# Recognition of an HxlR-type protein by a helical minibinder

The target was an HTH hxlR-type domain-containing protein, a member of a family of winged helix-turn-helix DNA-binding proteins. Its site combined a helical face, where charged and nonpolar side chains lay close together, with two strands and the loop between them.

Target sequence: MYQPKLEKDIRCPLEYGLTVFGGKWKSRVICVLNEKGTLRYSSIRKEMTNITDAVLATTLKELIADDMIQRQQYDEILPRVEYSLTAKGQSVVPILQHICQWAGAYHTVDNEHAMTQCQTCDYNN

Starting minibinder, 79 residues: SEKERVKKYLKKNPTFKKGWNEIEKTFKKIKKVKKKGDSKKNKKELKKLDKQLDKLMDKYPFVFDVYMMAIMSELGEDI

Modelled complex:
Amino acid sequence: MYQPKLEKDIRCPLEYGLTVFGGKWKSRVICVLNEKGTLRYSSIRKEMTNITDAVLATTLKELIADDMIQRQQYDEILPRVEYSLTAKGQSVVPILQHICQWAGAYHTVDNEHAMTQCQTCDYNN
Amino acid sequence: SEKERVKKYLKKNPTFKKGWNEIEKTFKKIKKVKKKGDSKKNKKELKKLDKQLDKLMDKYPFVFDVYMMAIMSELGEDI
Repeated sequence: MYQPKLEKDIRCPLEYGLTVFGGKWKSRVICVLNEKGTLRYSSIRKEMTNITDAVLATTLKELIADDMIQRQQYDEILPRVEYSLTAKGQSVVPILQHICQWAGAYHTVDNEHAMTQCQTCDYNN
Repeated sequence: SEKERVKKYLKKNPTFKKGWNEIEKTFKKIKKVKKKGDSKKNKKELKKLDKQLDKLMDKYPFVFDVYMMAIMSELGEDI
């Protein structure tokens, strides 16, 4: 189903998908949360290599805005915040795993240099 | 508001306030270096400051989480 909006340049579902979960950082956050579950910011940051806090903050805000991850805030004297995948975010994981299957046929990263979540991910089934 | 809750807690908790101020000072330095451009010298300084943030995150993990939450809630400016 198509839904016309101000963004006329989004002309197909593929462009929407790539906007929502594409790129280097959004897909990595999704994989980290799939592997680790619900995490505080500092825990996500530790799982992400070579990312600045400015970029991670922006990435998390965009994922929240697109309903790919959710922010759980506890009603305490000082806010405690954790992040987890939504059902929408969870639904992308098999798609990302298929990308990994395709990429693995053409580019091999040995296990020693793979990201931690990739080492434990069964993207080959 | 979450900003007001954080401010009240800062007044009541000197240890939390110390961690908060160290984190804020480091982010302010990063902002200043970013305004100078992308020279090799500035890239090296940003890398050093990013490592300092990693140490602060290890030292004050809860404070760092709250700091980042506050920034994300009020982001109209880059960190």

The target's helical face included Y41, S42, R45, K46 and residues from D53 to I64, with R40 just ahead of it. The loop displayed I77, L78 and P79.

A script chose the changes, and each variant was compared with the baseline, the best design up to that point. All structures, and all gains, losses and neutral effects, were computational estimates rather than measurements.

## Helix 4 and the adjoining tail

The first change, M72I, replaced a methionine in binder helix 4 that rested against target A57 and L60. It seemed to leave predicted affinity higher, and the variant became the baseline. Isoleucine kept both partners and added target Y41 and K61, suggesting that a compact, branched side chain filled this patch better. Elsewhere, binder L53 met target D53, and binder E2 lost a hydrogen bond to target Q73.

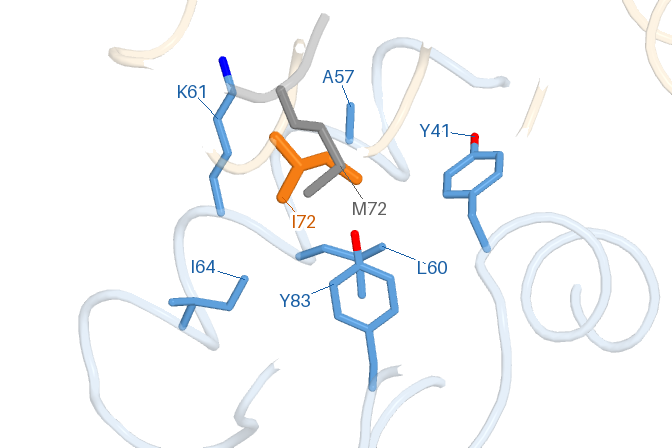
M72I, with the old side chain in gray, the new one in orange, and target Y41, A57, L60, K61, I64 and Y83 in blue. These views use one predicted model apiece and draw its polar contacts as dashes; only those that persist from model to model count as bonds in the text.

F64Y added a hydroxyl to a helix 4 ring that lay against target Y41 and D53. With this change, the binder was expected to bind about as tightly, and the baseline stood. Tyrosine retained both contacts and formed a hydrogen bond to D53, while binder L53 lost touch with that residue. The new bond may only have repaid the cost of taking its partners out of water.

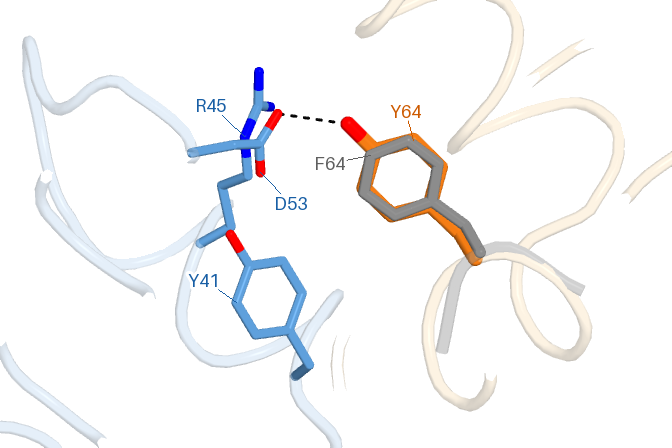
F64Y beside target Y41, R45 and D53.

L75W altered the binder's tail, the loop after helix 4. The leucine had touched target K61 in the starting design but had no lasting partner in the baseline. The variant probably bound more strongly, according to the prediction, and M72I+L75W became the baseline. Tryptophan found no lasting partner either, and binder L53 lost its contact with target D53, so the contacts did not explain the gain.

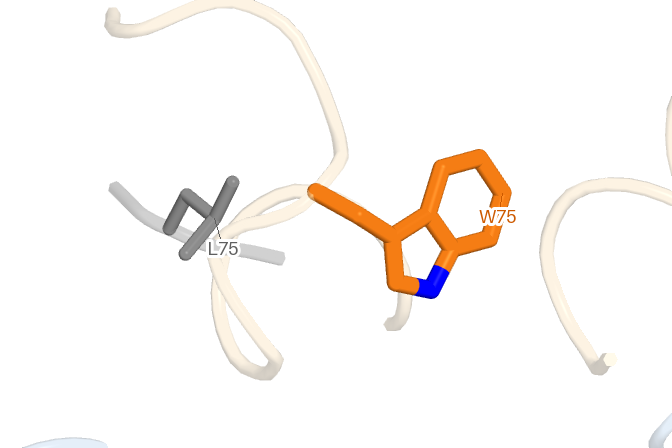
L75W, with the old binder laid onto the new pose and no target residue near enough to draw.

M69L changed a helix 4 methionine that lay on target P79 and V81. On this prediction, binding would be little different, and methionine stayed. Leucine reached the same two residues, so either nonpolar side chain apparently covered this surface adequately.

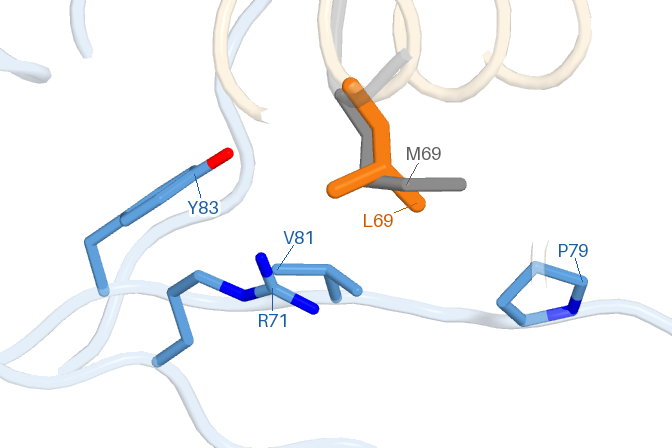
M69L beside target R71, P79, V81 and Y83.

## Helix 1 and the target's loop

Y9Q replaced a tyrosine in binder helix 1 that spanned target I77 and L78. It appeared to leave modelled affinity lower and was not kept. Glutamine touched only L78, and binder V6 lost target P79, although binder R5 gained a hydrogen bond to the backbone of target Y74. A slender polar side chain was probably a poor substitute for a broad ring over two nonpolar residues.

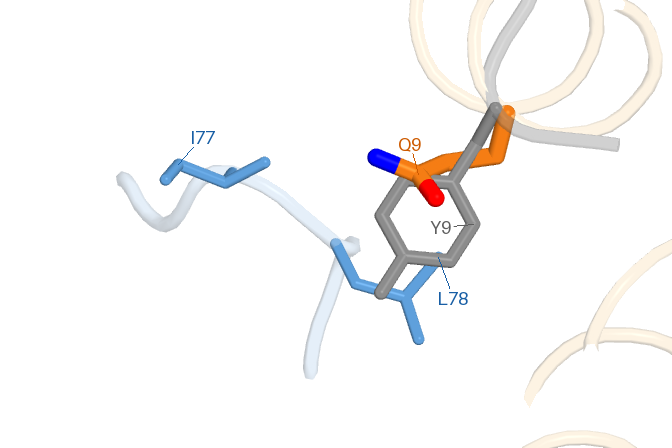
Y9Q beside target I77 and L78.

V6A shortened the helix 1 valine that touched target P79. With alanine there, the binder was expected to bind less tightly, so valine remained. Alanine made no steady contact, presumably because its single methyl group fell short of the proline ring.

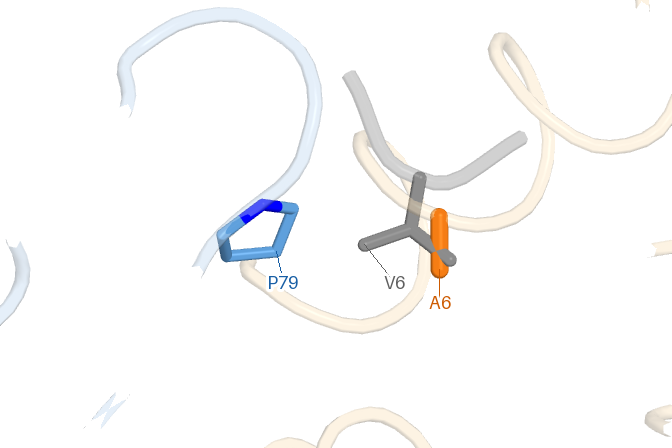
V6A beside target P79.

## The target's helical face

M57L exchanged a methionine in binder helix 3 that lay across target S42, R45 and K46. The variant was predicted to bind about as strongly and was set aside. Leucine preserved all three contacts, while binder D50 and L53 came against target T52 and D53, respectively. Either side chain could plausibly rest on the hydrocarbon stems of the target's arginine and lysine.

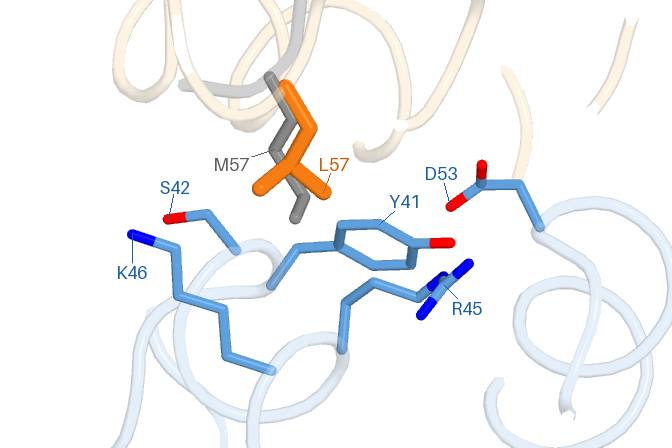
M57L among target Y41, S42, R45, K46 and D53.

I71V trimmed a helix 4 isoleucine that only grazed target A57 and K61. By this estimate, the change would make no real difference to binding, and the baseline held. Valine grazed the same pair, which suggested that the missing methyl group had contributed little.

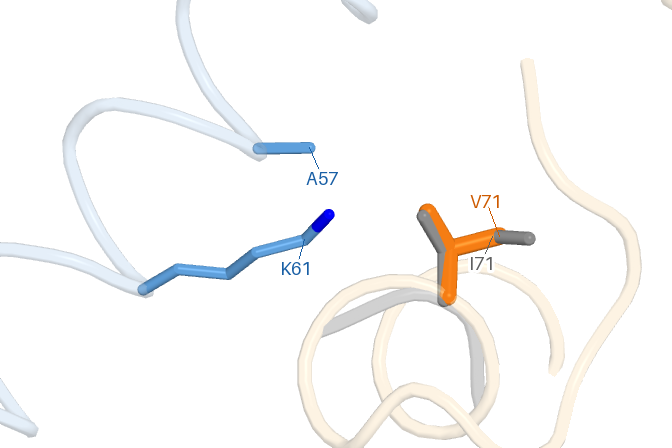
I71V near target A57 and K61.

## Around target L78 and E76

F16D put an acid in place of a phenylalanine in binder helix 2 that leaned on target L78. Computed affinity seemed to stay where it was, and the change was not adopted. Aspartate had no steady partner, while binder F62 shifted from target R40 to P79. The original contact may have been dispensable, or that shift may have offset its loss.

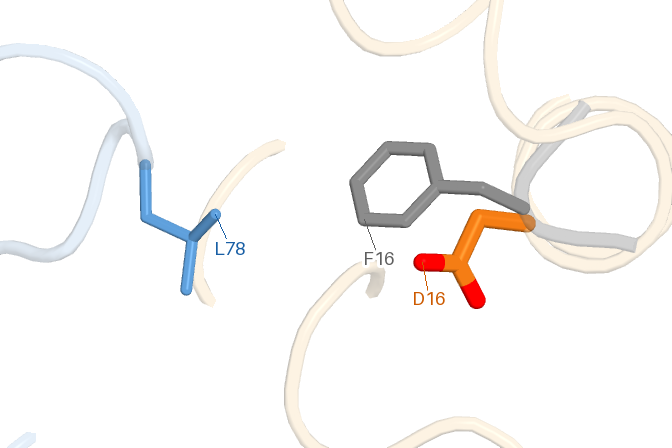
F16D near target L78.

R5Q removed the charge from a helix 1 residue that donated a hydrogen bond to the backbone of target E76. With glutamine, the binder was expected to hold about as tightly, and arginine was retained. The hydrogen bond survived, though binder F62 lost target R40. A neutral donor apparently served that backbone as well as a charged one.

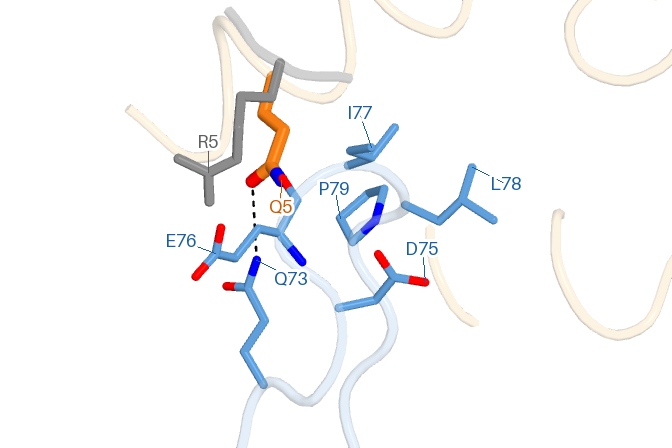
R5Q beside target Q73 and the stretch from D75 to P79.

## Around target R40 and S42

D65I replaced a helix 4 aspartate that lay against target R40, formed a salt bridge with it, and hydrogen-bonded to both the backbone and side chain of target S42. The variant was predicted to bind far less strongly and was discarded. It could not be placed on the target with confidence, so its contacts were unknown. Isoleucine's side chain offered neither charge nor hydrogen bonding, and probably left this polar site unsatisfied.

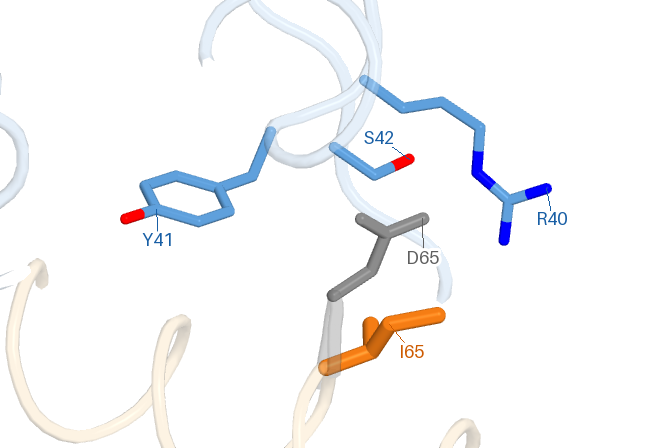
D65I with target R40, Y41 and S42.

M57D placed an acid where the helix 3 methionine had covered target S42, R45 and K46. On this prediction, binding would be much the same, so the baseline was unchanged. The new aspartate formed a salt bridge with target R40 and a hydrogen bond to S42, while binder D65 lost its bond to the S42 side chain. Binder D50 paired with target R45 but also approached the like charge of target D53, and binder F64 moved from D53 to R45. These gains and losses may have cancelled.

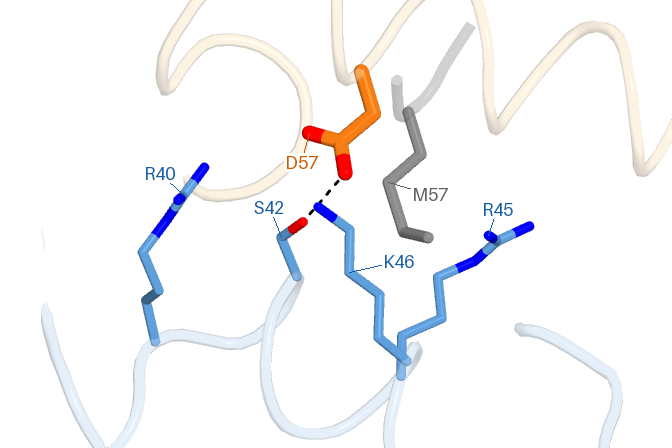
M57D among target R40, S42, R45 and K46.

## Around target D53 and A54

I79S changed the binder's C-terminal isoleucine, which rested on target A54. It appeared to leave predicted affinity lower and was dropped. Serine made no lasting contact, suggesting that a nonpolar side chain had helped hold the tail against the target.

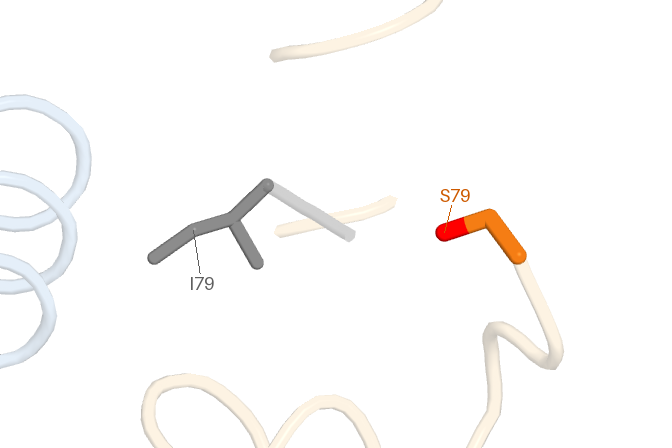
I79S, with the old binder laid onto the new pose and no target residue close enough to show.

L53P put proline into binder helix 3, where leucine only brushed target D53. With this change, the binder was expected to bind about as tightly, and leucine stayed. Proline also brushed D53, and binder I79 gained a contact with it. The position's marginal role may explain the tolerance, although proline generally destabilizes a helix.

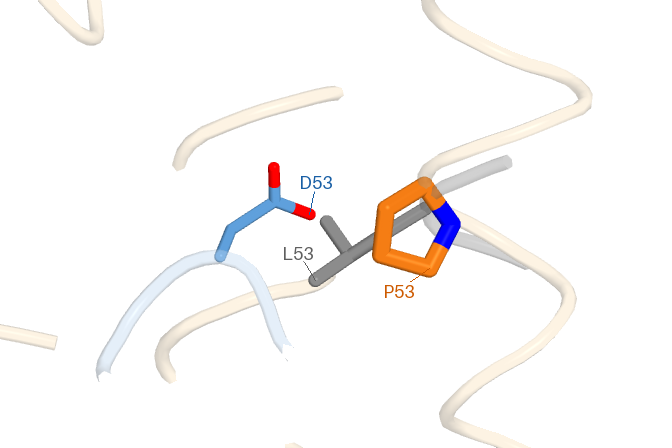
Binder change L53P near target D53.

## Helix 4 against target R40 and Y41

F62N replaced a helix 4 phenylalanine that lay against target R40. The variant probably bound about as strongly, as modelled, and was not carried forward. Asparagine formed a hydrogen bond to R40, apparently an even exchange for the ring contact.

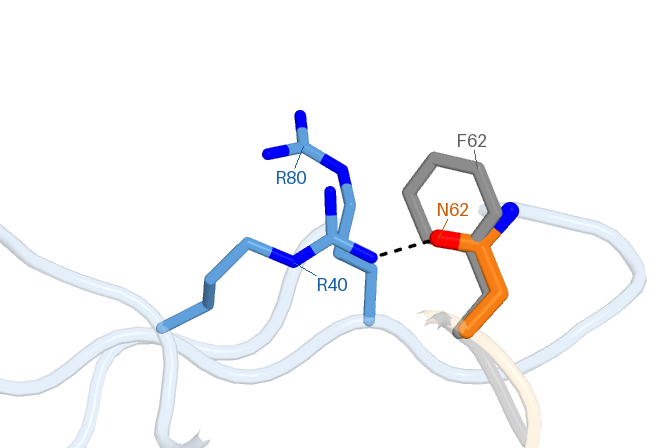
F62N beside target R40 and R80.

D65P substituted proline for the helix 4 aspartate that paired with target R40 and hydrogen-bonded to S42. On this prediction, binding would be far weaker, and the aspartate was kept. Proline scarcely reached either residue. Binder D58 lost its salt bridge to target K46 and binder F62 left R40, while new contacts arose from binder R5 to target Q73 and E76 and from binder D50 to target T52. Proline may have strained the helix, but since isoleucine also fared badly here, loss of the carboxylate was the likelier common cause.

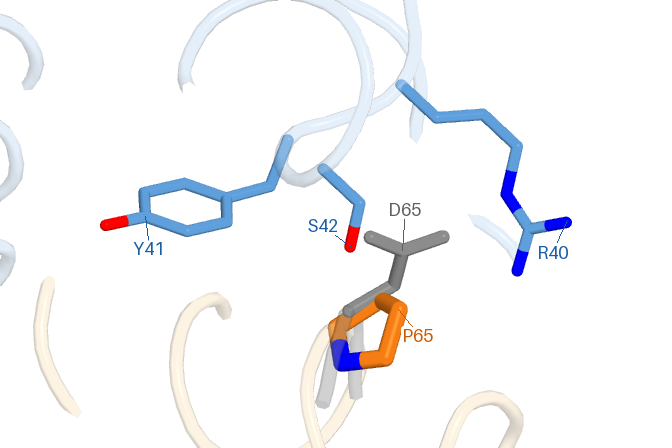
D65P with target R40, Y41 and S42.

F64Y was tried again, now on the baseline containing W75, where the phenylalanine still touched target Y41 and D53. It again seemed to leave computed affinity where it was, and was not adopted. Tyrosine kept both contacts and hydrogen-bonded to D53, which binder I79 now also touched. As before, the added bond may have offered little over bonding to water.

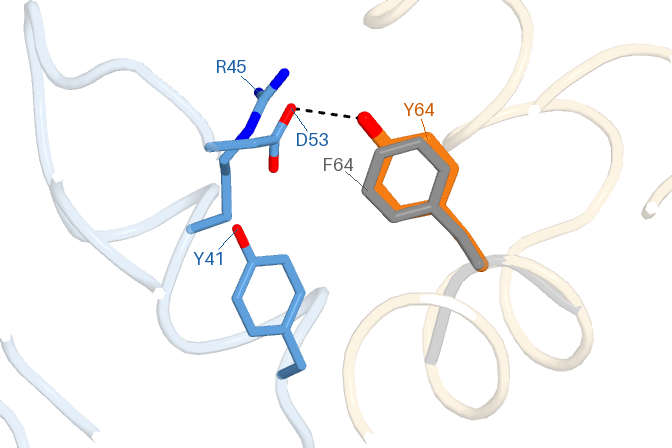
F64Y in the W75 binder, beside target Y41, R45 and D53.

## The interface as a whole

The best design was M72I+L75W. It was predicted to bind far better than the starting design, and its interface was modelled with confidence.

Final sequence: SEKERVKKYLKKNPTFKKGWNEIEKTFKKIKKVKKKGDSKKNKKELKKLDKQLDKLMDKYPFVFDVYMMAIISEWGEDI

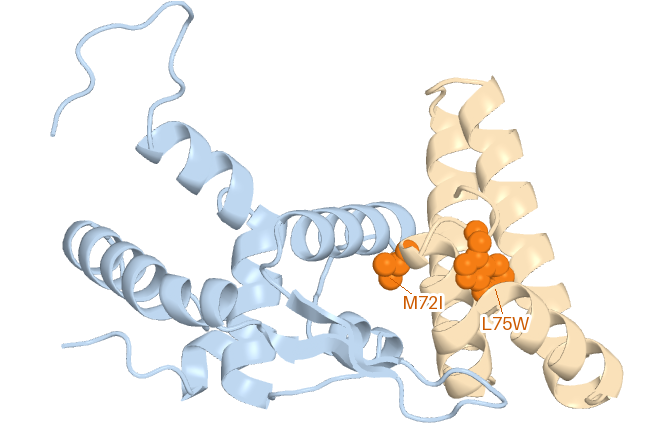
The final complex, with the target in pale blue, the binder in pale orange, and the changed side chains I72 and W75 as orange spheres.

The predictions favored a polar anchor supported by nonpolar contacts. The anchor was binder D65, whose carboxylate engaged target R40 and S42, and both replacements brought large predicted losses. Around it, they favored a branched isoleucine at binder position 72 against target Y41, A57, L60 and K61, an aromatic ring at 9 over target I77 and L78, and nonpolar side chains large enough to reach target P79 from position 6 and target A54 from position 79. Tryptophan was preferred to leucine at 75, for no reason evident in the contacts.

Binder positions 5, 16, 53, 57, 62, 64, 69 and 71 tolerated the changes tried without benefiting, even when a new hydrogen bond or salt bridge appeared. On these predictions, the changes to avoid were removing the carboxylate at 65 and putting smaller or more polar side chains at 6, 9 and 79.